Target, an ACT domain-containing protein from unclassified Gemmatimonadota (possibly one domain of it): MKQARTVTVRLEEELLTLGRACGVLRRHNLPIRDFAVVSNGHPGTWKLSCVIEAEDAALKGLVLQINNVIGVRETTVTPSFLSEVS

Starting binder, a 118-residue nanobody: EVQLVESGGGLVQPGGSLRLSCTASGMTFPIRSMGWYRQAPGNQRELAATITSNGRTYYADSVKGRFTISRDKNTVYLQMNSLKPEDTAVYYCHLSAYEDYYTLREYWGQGTQVTVSS

Predicted starting complex, target first:
């Protein structure tokens, strides 16, 4: 069953690292909403966040590949709020 | 809970060597990477070296050729050769691990002082 989840990635403040993370997102080609990259409160890192609606297996595959990117320091997956489409 | 214990810091003359070690305890989940960050007074904490669970290494440009990172299970080592005064910093052990399914979390040690001066 597809569910909307918020994927949050804390990564080194380097464009190469961000580019590699975005490359993983592009290759997996999952529907993405609310994509943002901010540098709030954590010197030397960026926080990349997005909402992804996918089957558990597809999301787990994506997250595994993100976690293989050198410079990714933390990744969390949390439930998004209500999904209007089910 | 995950605990990181560093050792091996100290005072050394320029050109000297030190070997840092850090052991993780309380690990109940797979390690993704272990490594070392450093922070000199008044500066931002910066990555010095990291090694992934599959053995891939990364070094900051400022330490390439002088530092060698290695790992044996839950212990990471940093061999620091040809030390310079600018290597003076607190060195923090860093661990990244899969805490819950594919949640990647980071953990830090308390730091060990490395001082390079004559």
């Amino acid at each position: 069953m597809k569910q909307a989840r918020t994927v949050t990635v804390r990564l080194e403040e380097e464009l190469l690292t961000l580019g590699r993370a975005c490359g993983v997102l592009r290759r997996h080609n999952l529907p993405i909403r609310d994509f943002a990259v901010v540098s709030n409160g954590h010197p030397g890192t960026w926080k990349l966040s997005c909402v992804i609606e996918a089957e558990d297996a597809a999301l787990k595959g994506l997250v595994l590949q993100i976690n293989n990117v050198i410079g990714v320091r933390e990744t969390t997956v949390t439930p998004s709020f209500l999904s209007e489409v089910s | 809970e995950v605990q990181l214990v560093e050792s091996g810091g100290g005072l050394v003359q320029p050109g000297g060597s030190l070997r840092l070690s850090c052991t993780a305890s309380g690990m109940t989940f797979p390690i993704r990477s272990m490594g070392w960050y450093r922070q000199a007074p008044g500066n931002q904490r910066e990555l010095a070296a990291t090694i992934t669970s599959n053995g891939r290494t990364y070094y900051a440009d400022s330490v390439k050729g002088r530092f060698t990172i290695s790992r044996d299970k839950n212990t990471v080592y940093l061999q620091m050769n040809s030390l310079k005064p600018e290597d003076t910093a607190v060195y923090y052990c860093h661990l990244s691990a899969y805490e819950d399914y594919y949640t990647l979390r980071e953990y830090w040690g308390q730091g060990t002082q490395v001082t390079v001066s004559s």

The site spanned a helical face of the target from Asp56 to Asn68, a loop containing Ile70, and strands bearing Arg10, Glu12 and Arg73 through Val77. Residues are numbered sequentially along each chain, without an antibody scheme. All structures and effects on binding were computed, and none was tested experimentally. Each trial made one substitution in the reference, the best design up to that point. The starting nanobody served first, although it could not be placed on the target with confidence.

The first trial, p.Tyr102Phe, removed a hydroxyl from a CDR3 residue whose contacts were still undefined. As a result, predicted affinity held, and the reference stayed. Phe102 lay against the target's Leu59, Lys60, Val63 and Val77, a largely nonpolar patch that could plausibly accept either ring.

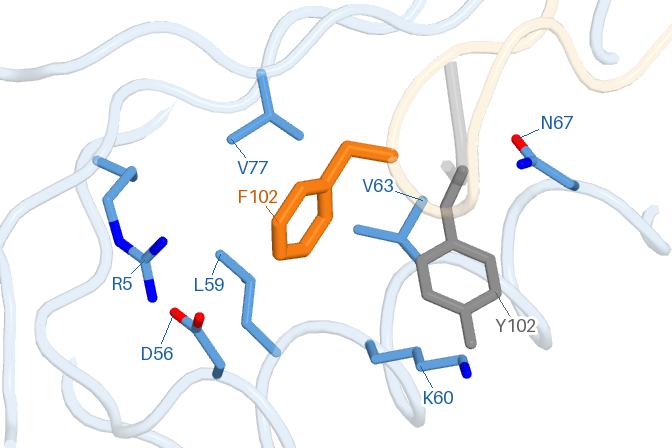
Close-up of p.Tyr102Phe near target Leu59, Lys60, Val63 and Val77, with the old side chain gray, the new one orange and target residues blue. Dashes in these pictures mark polar contacts in a single prediction; the description keeps to bonds found in a majority of the models.

Next, p.Leu104Phe enlarged another CDR3 residue with no established partners. With this substitution, the binder was predicted to grip the target less well, and the change was dropped. Its placement remained uncertain, so contacts offered no explanation.

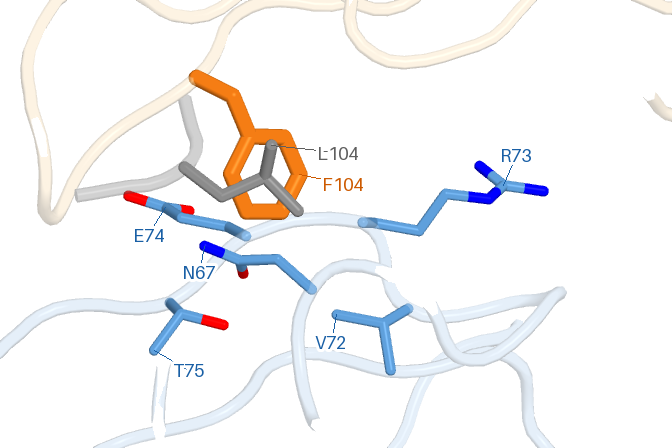
p.Leu104Phe with target Asn67 and Val72 through Thr75.

In CDR2, p.Thr52Phe replaced a small polar residue, likewise without defined contacts. Compared with the reference, modeled binding was stronger, and this variant became the new reference. The binder now had a credible pose, with Phe52 against the target's Ile70. Covering that branched hydrocarbon with a broad ring probably provided a hydrophobic anchor.

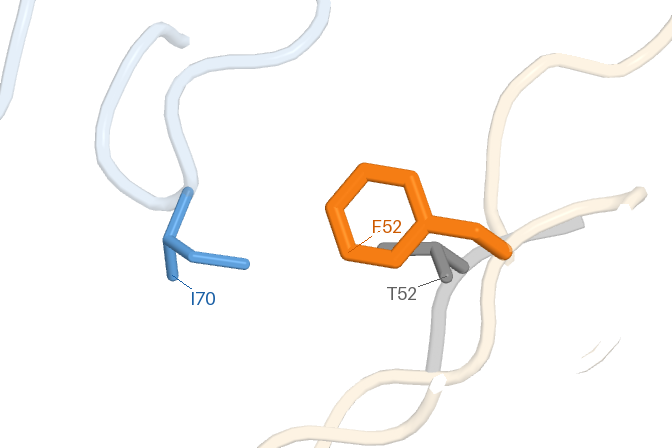
p.Thr52Phe with target Ile70.

The substitution p.Glu106Asp shortened a CDR3 side chain that formed salt bridges with the target's Arg10 and Arg73. Glu106 also rested against Arg73 and Glu74, hydrogen-bonding to the latter through its backbone despite their like charges. After the change, the binder was predicted to hold on far more loosely than the reference. No reliable pose remained. The charge was conserved, which suggested that aspartate lacked the reach to engage both arginines.

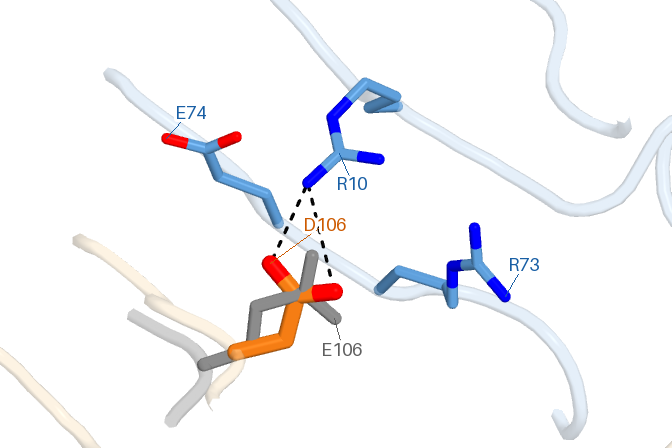
p.Glu106Asp with target Arg10, Arg73 and Glu74.

Elsewhere in CDR3, p.Ser96Arg lengthened a residue that made no lasting contact with the target. Predicted affinity increased greatly, and this variant, retaining Phe52, became the reference. Arg96 hydrogen-bonded to the backbone of the target's Asn67 and Val72 and lay along Arg73. Its long side chain and multiple donors probably reached carbonyls that serine could not.

Other contacts shifted with it. The binder's Arg32 exchanged a bond to the Asn67 backbone for one to Asn68, Phe52 also met Asn68, and Tyr102 gained a bond to the Asp56 backbone. Leu104 lost its packing against the target's Glu74 and Thr75.

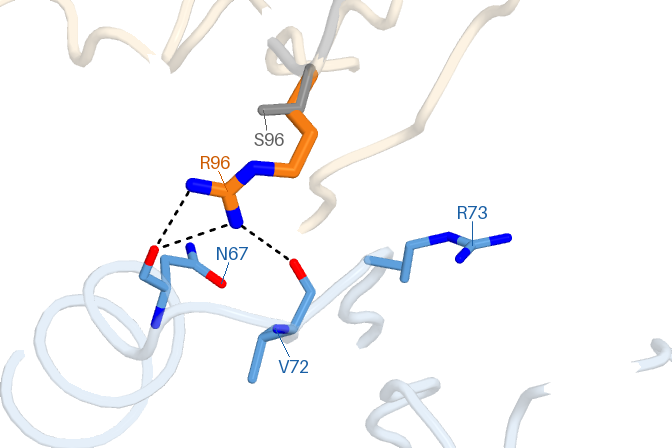
p.Ser96Arg with target Asn67, Val72 and Arg73.

With p.Glu106Tyr, a neutral aromatic residue replaced the glutamate bridging the target's Arg10 and Arg73. This binder was expected to grip far worse than the reference. It could no longer be positioned reliably, probably because tyrosine forfeited the salt bridges while adding bulk.

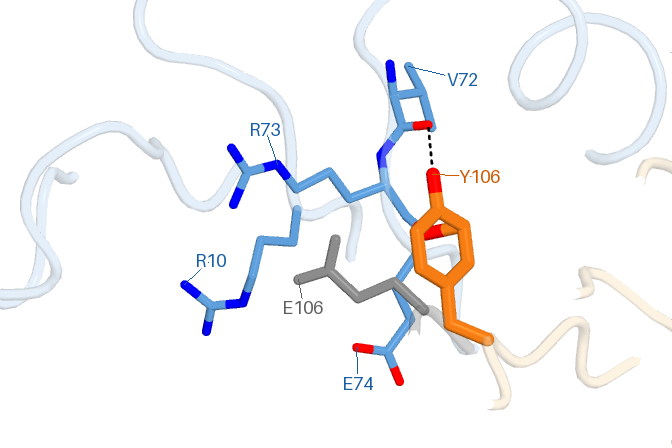
p.Glu106Tyr with target Arg10, Val72, Arg73 and Glu74.

The CDR3 substitution p.Tyr98Thr removed a ring that only grazed the target's Leu64 and Asn67. Against the reference, computed binding was about equivalent, and the change was not kept. Thr98 made no persistent contact, the binder's Leu104 regained packing against Thr75, and Tyr102 lost its bond to the Asp56 backbone. The ring had apparently contributed little.

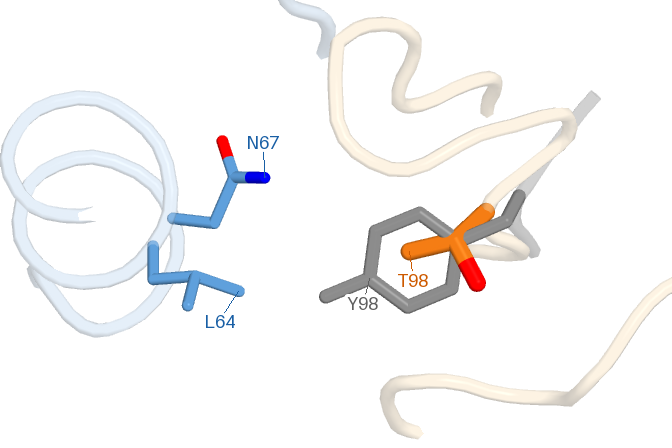
p.Tyr98Thr with target Leu64 and Asn67.

Also in CDR3, p.Tyr101Val altered a residue that leaned on the target's Lys60 and hydrogen-bonded to it through its own backbone. Afterward, the modeled binder held on about as tightly as the reference, which stayed. Val101 kept the packing without the bond, while neighboring Tyr102 traded its Asp56 backbone bond for one to the target's Arg5. A small side chain seemed sufficient beside this lysine.

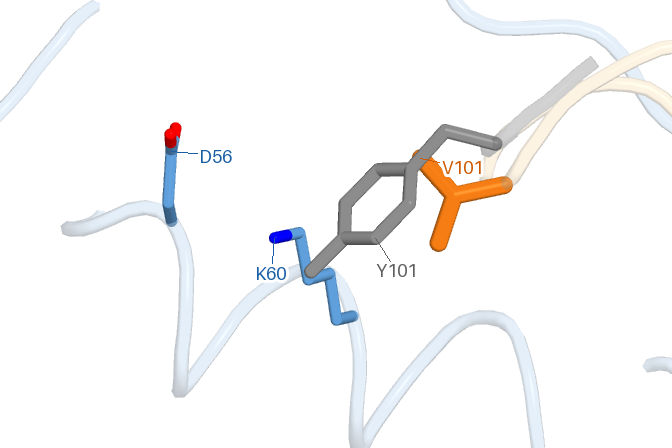
p.Tyr101Val with target Asp56 and Lys60.

In CDR1, p.Arg32Thr removed an arginine that hydrogen-bonded to the target's Asn68. Predicted affinity was essentially unchanged, as was the reference. Thr32 had no stable partner, and the binder's Tyr102 again lost its Asp56 backbone bond. The arginine's bond may have been worth little more than bonding to water.

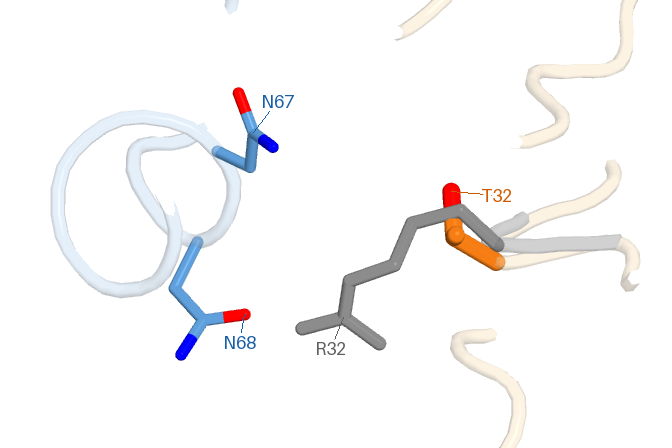
p.Arg32Thr with target Asn67 and Asn68.

The next trial, p.Tyr101Asp, put an acid where the binder's tyrosine met the target's Lys60. The variant was predicted to grip about as well as the reference and was set aside. Asp101 touched Lys60 and formed a salt bridge with it, but its backbone bond and the bond from Tyr102 to the Asp56 backbone disappeared. The ion pair may only have repaid those losses and the cost of shedding water.

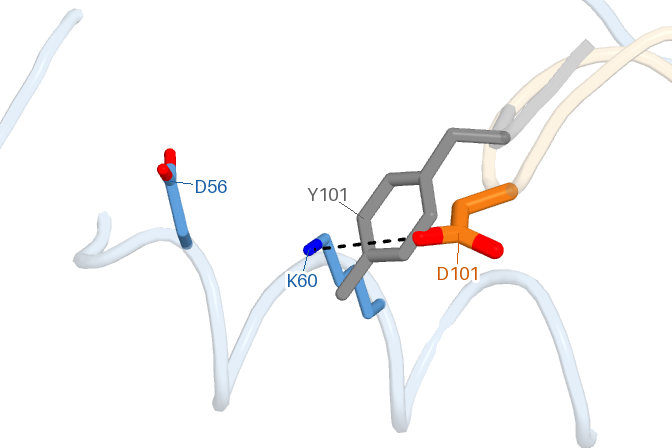
p.Tyr101Asp with target Asp56 and Lys60.

The substitution p.Glu106Gln neutralized the binder's partner for Arg10 and Arg73 while preserving its shape. Relative to the reference, predicted binding was far weaker. Gln106 kept the packing against Arg73 and Glu74 and the backbone bond to Glu74, and the binder's framework Tyr37 gained contact with Arg73. Both salt bridges were gone, however, which pointed to charge as the missing ingredient.

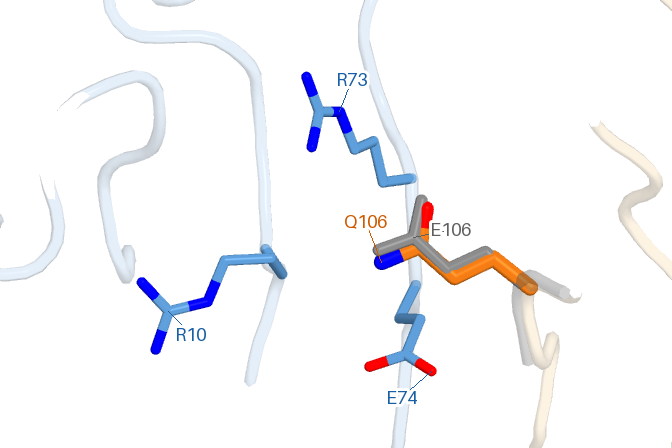
p.Glu106Gln with target Arg10, Arg73 and Glu74.

With p.Arg96Phe, a ring replaced the arginine that lay along the target's Arg73 and bonded to the backbone of Asn67 and Val72. The binder was then expected to hold on much more loosely than the reference. It had no dependable pose. Phenylalanine offered bulk but no side-chain donors, suggesting that arginine's value lay in its hydrogen bonds.

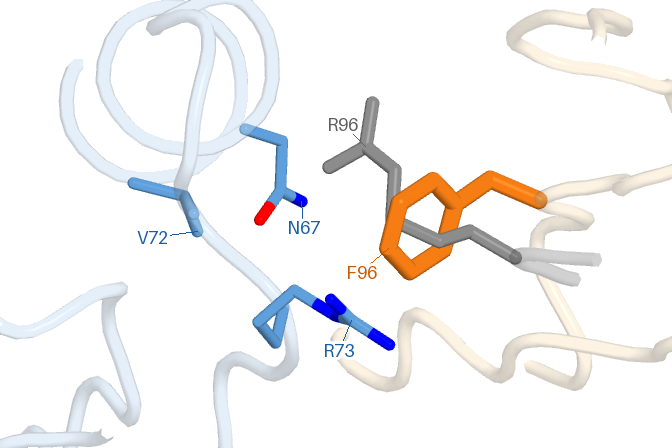
p.Arg96Phe with target Asn67, Val72 and Arg73.

The substitution p.Tyr101Phe took the hydroxyl off the ring resting on the target's Lys60. Computed affinity held, and the reference was retained. Phe101 preserved the packing but lacked the backbone bond, and Tyr102 lost its bond to the Asp56 backbone. As with valine and aspartate, the side chain's identity appeared to matter little.

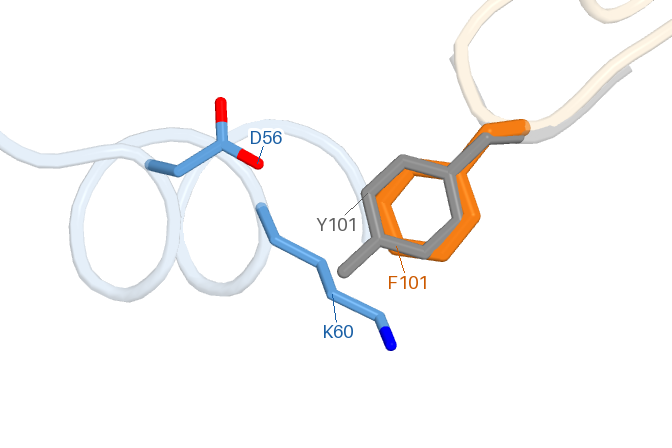
p.Tyr101Phe with target Asp56 and Lys60.

At the base of CDR3, p.His94Asp changed a residue that merely brushed the target's Arg73. With aspartate there, the binder's predicted grip was far worse. Asp94 made no sustained target contact. The binder's Arg32 moved from Asn68 to the backbone of Asn67, Val69 and Val72, while Arg96 and Tyr102 lost their bonds to the Asn67 and Asp56 backbones, respectively. The new charge may have acted indirectly, by disturbing Arg96 and the surrounding loop.

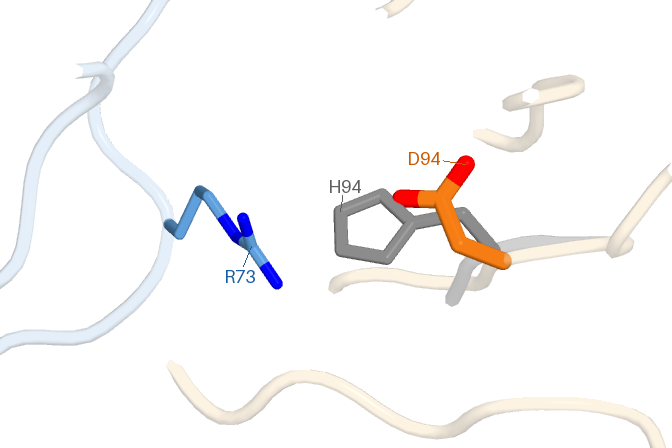
p.His94Asp with target Arg73.

The CDR3 substitution p.Arg105Gln removed a positive charge in light contact with the target's Arg73, Glu74 and Thr76. Set against the reference, modeled binding was much weaker. Gln105 hydrogen-bonded to Glu74 and the binder's Thr103 met Thr76, but Tyr102 lost both its Leu59 packing and its Asp56 backbone bond. One possibility was that a cation here offset the repulsion between the binder's Glu106 and the target's Glu74.

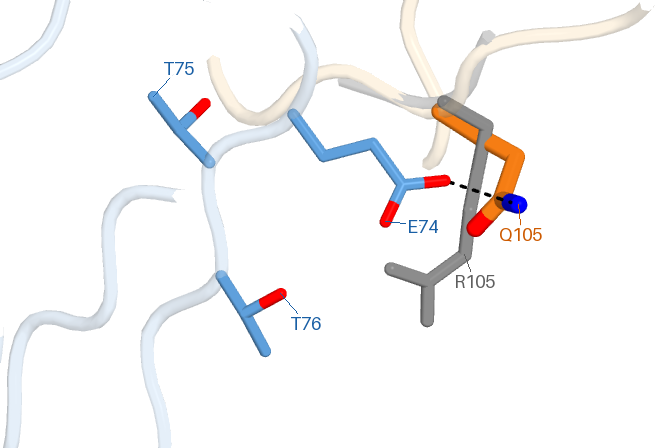
p.Arg105Gln with target Glu74, Thr75 and Thr76.

Next door, p.Leu104Glu replaced a leucine that sat against the target's Asn67 and shared a backbone-to-backbone hydrogen bond with Thr75. After this substitution, the binder's predicted hold was far looser than that of the reference. Its pose became uncertain, perhaps because a carboxylate was costly to bury beside the paired backbones. Together with the phenylalanine result, this suggested a preference for a moderately sized nonpolar residue.

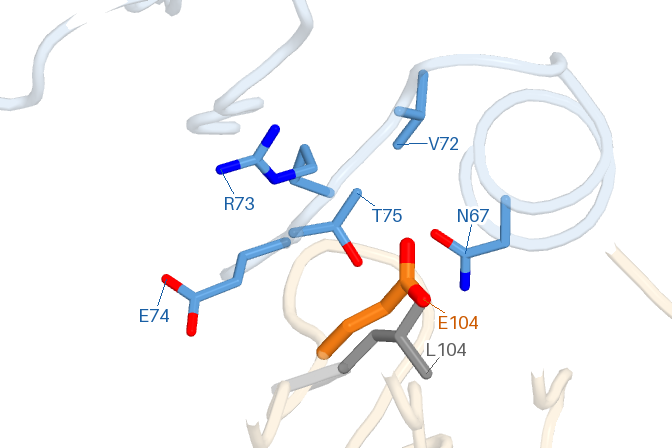
p.Leu104Glu, laid onto the earlier design's pose, with target Asn67 and Val72 through Thr75.

The substitution p.Glu106Met put a flexible, uncharged side chain in place of the glutamate paired with the target's Arg10 and Arg73. Predicted affinity fell sharply. Met106 retained the packing against Arg73 and Glu74 and the backbone bond, but neither salt bridge. The binder's Tyr37 gained contact with Arg73, and Phe52 left Asn68. As with glutamine, filling the space apparently could not replace the charge.

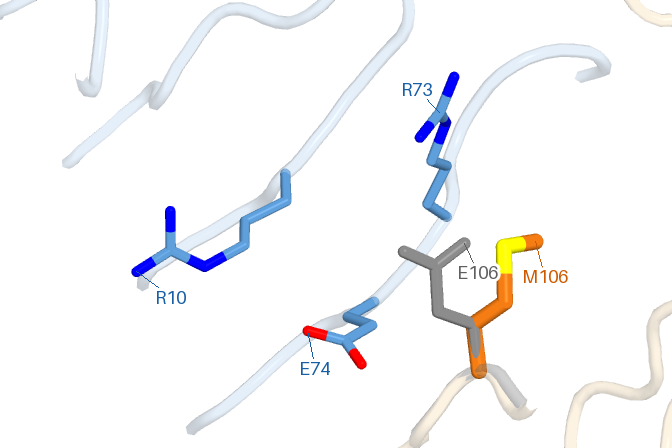
p.Glu106Met with target Arg10, Arg73 and Glu74.

With p.Arg105Lys, another basic residue replaced the arginine skimming the target's Arg73, Glu74 and Thr76. This binder was predicted to grip about the same as the reference, which stayed. Lys105 lightly touched Arg73 and Glu74, and Tyr102 lost its Asp56 backbone bond. The contrast with glutamine supported a role for positive charge, even with little direct contact.

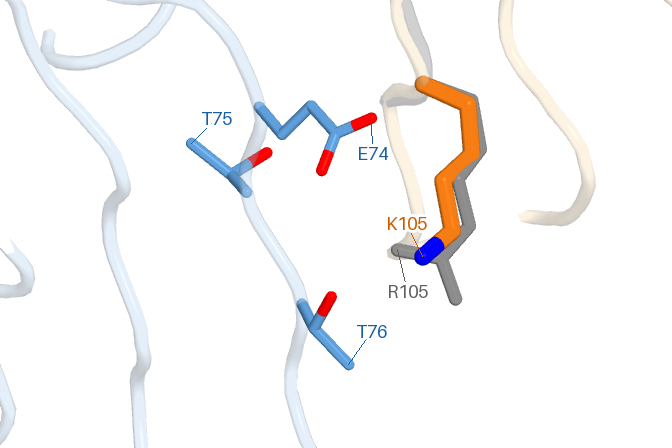
p.Arg105Lys with target Glu74, Thr75 and Thr76.

The best design overall carried p.Thr52Phe and p.Ser96Arg. It had a confidently modeled interface and was predicted to bind far better than the starting nanobody.

Final sequence: EVQLVESGGGLVQPGGSLRLSCTASGMTFPIRSMGWYRQAPGNQRELAATIFSNGRTYYADSVKGRFTISRDKNTVYLQMNSLKPEDTAVYYCHLRAYEDYYTLREYWGQGTQVTVSS

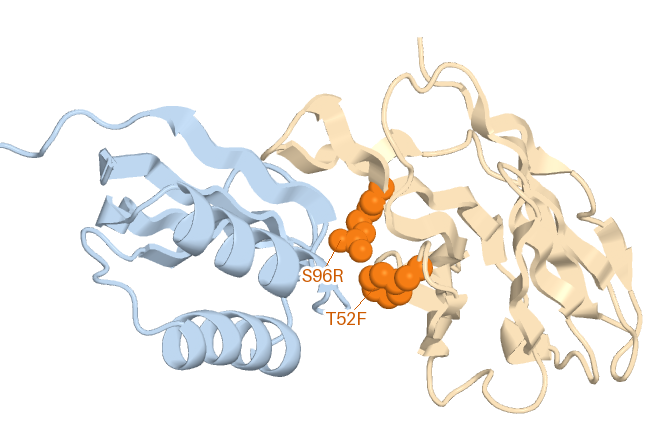
The final complex, with the target pale blue, the binder pale orange and side chains that differ from the start as orange spheres.

For this target, the predictions favored phenylalanine at binder position 52 to cover Ile70, arginine at 96 to bond with the backbone of Asn67 and Val72, and glutamate at 106, with both the charge and the length to bridge Arg10 and Arg73. They also favored leucine at 104, a basic residue at 105 and histidine over aspartate at 94. The binder's Tyr102 covered Leu59, Lys60 and Val77, although its bond to the Asp56 backbone seemed dispensable. Binder positions 32, 98 and 101 tolerated the substitutions tried. The changes to avoid, by these predictions, were shortening or neutralizing Glu106, stripping Arg96 of its donors, removing the charge at 105, placing an acid at 94 or 104, and enlarging Leu104 to phenylalanine.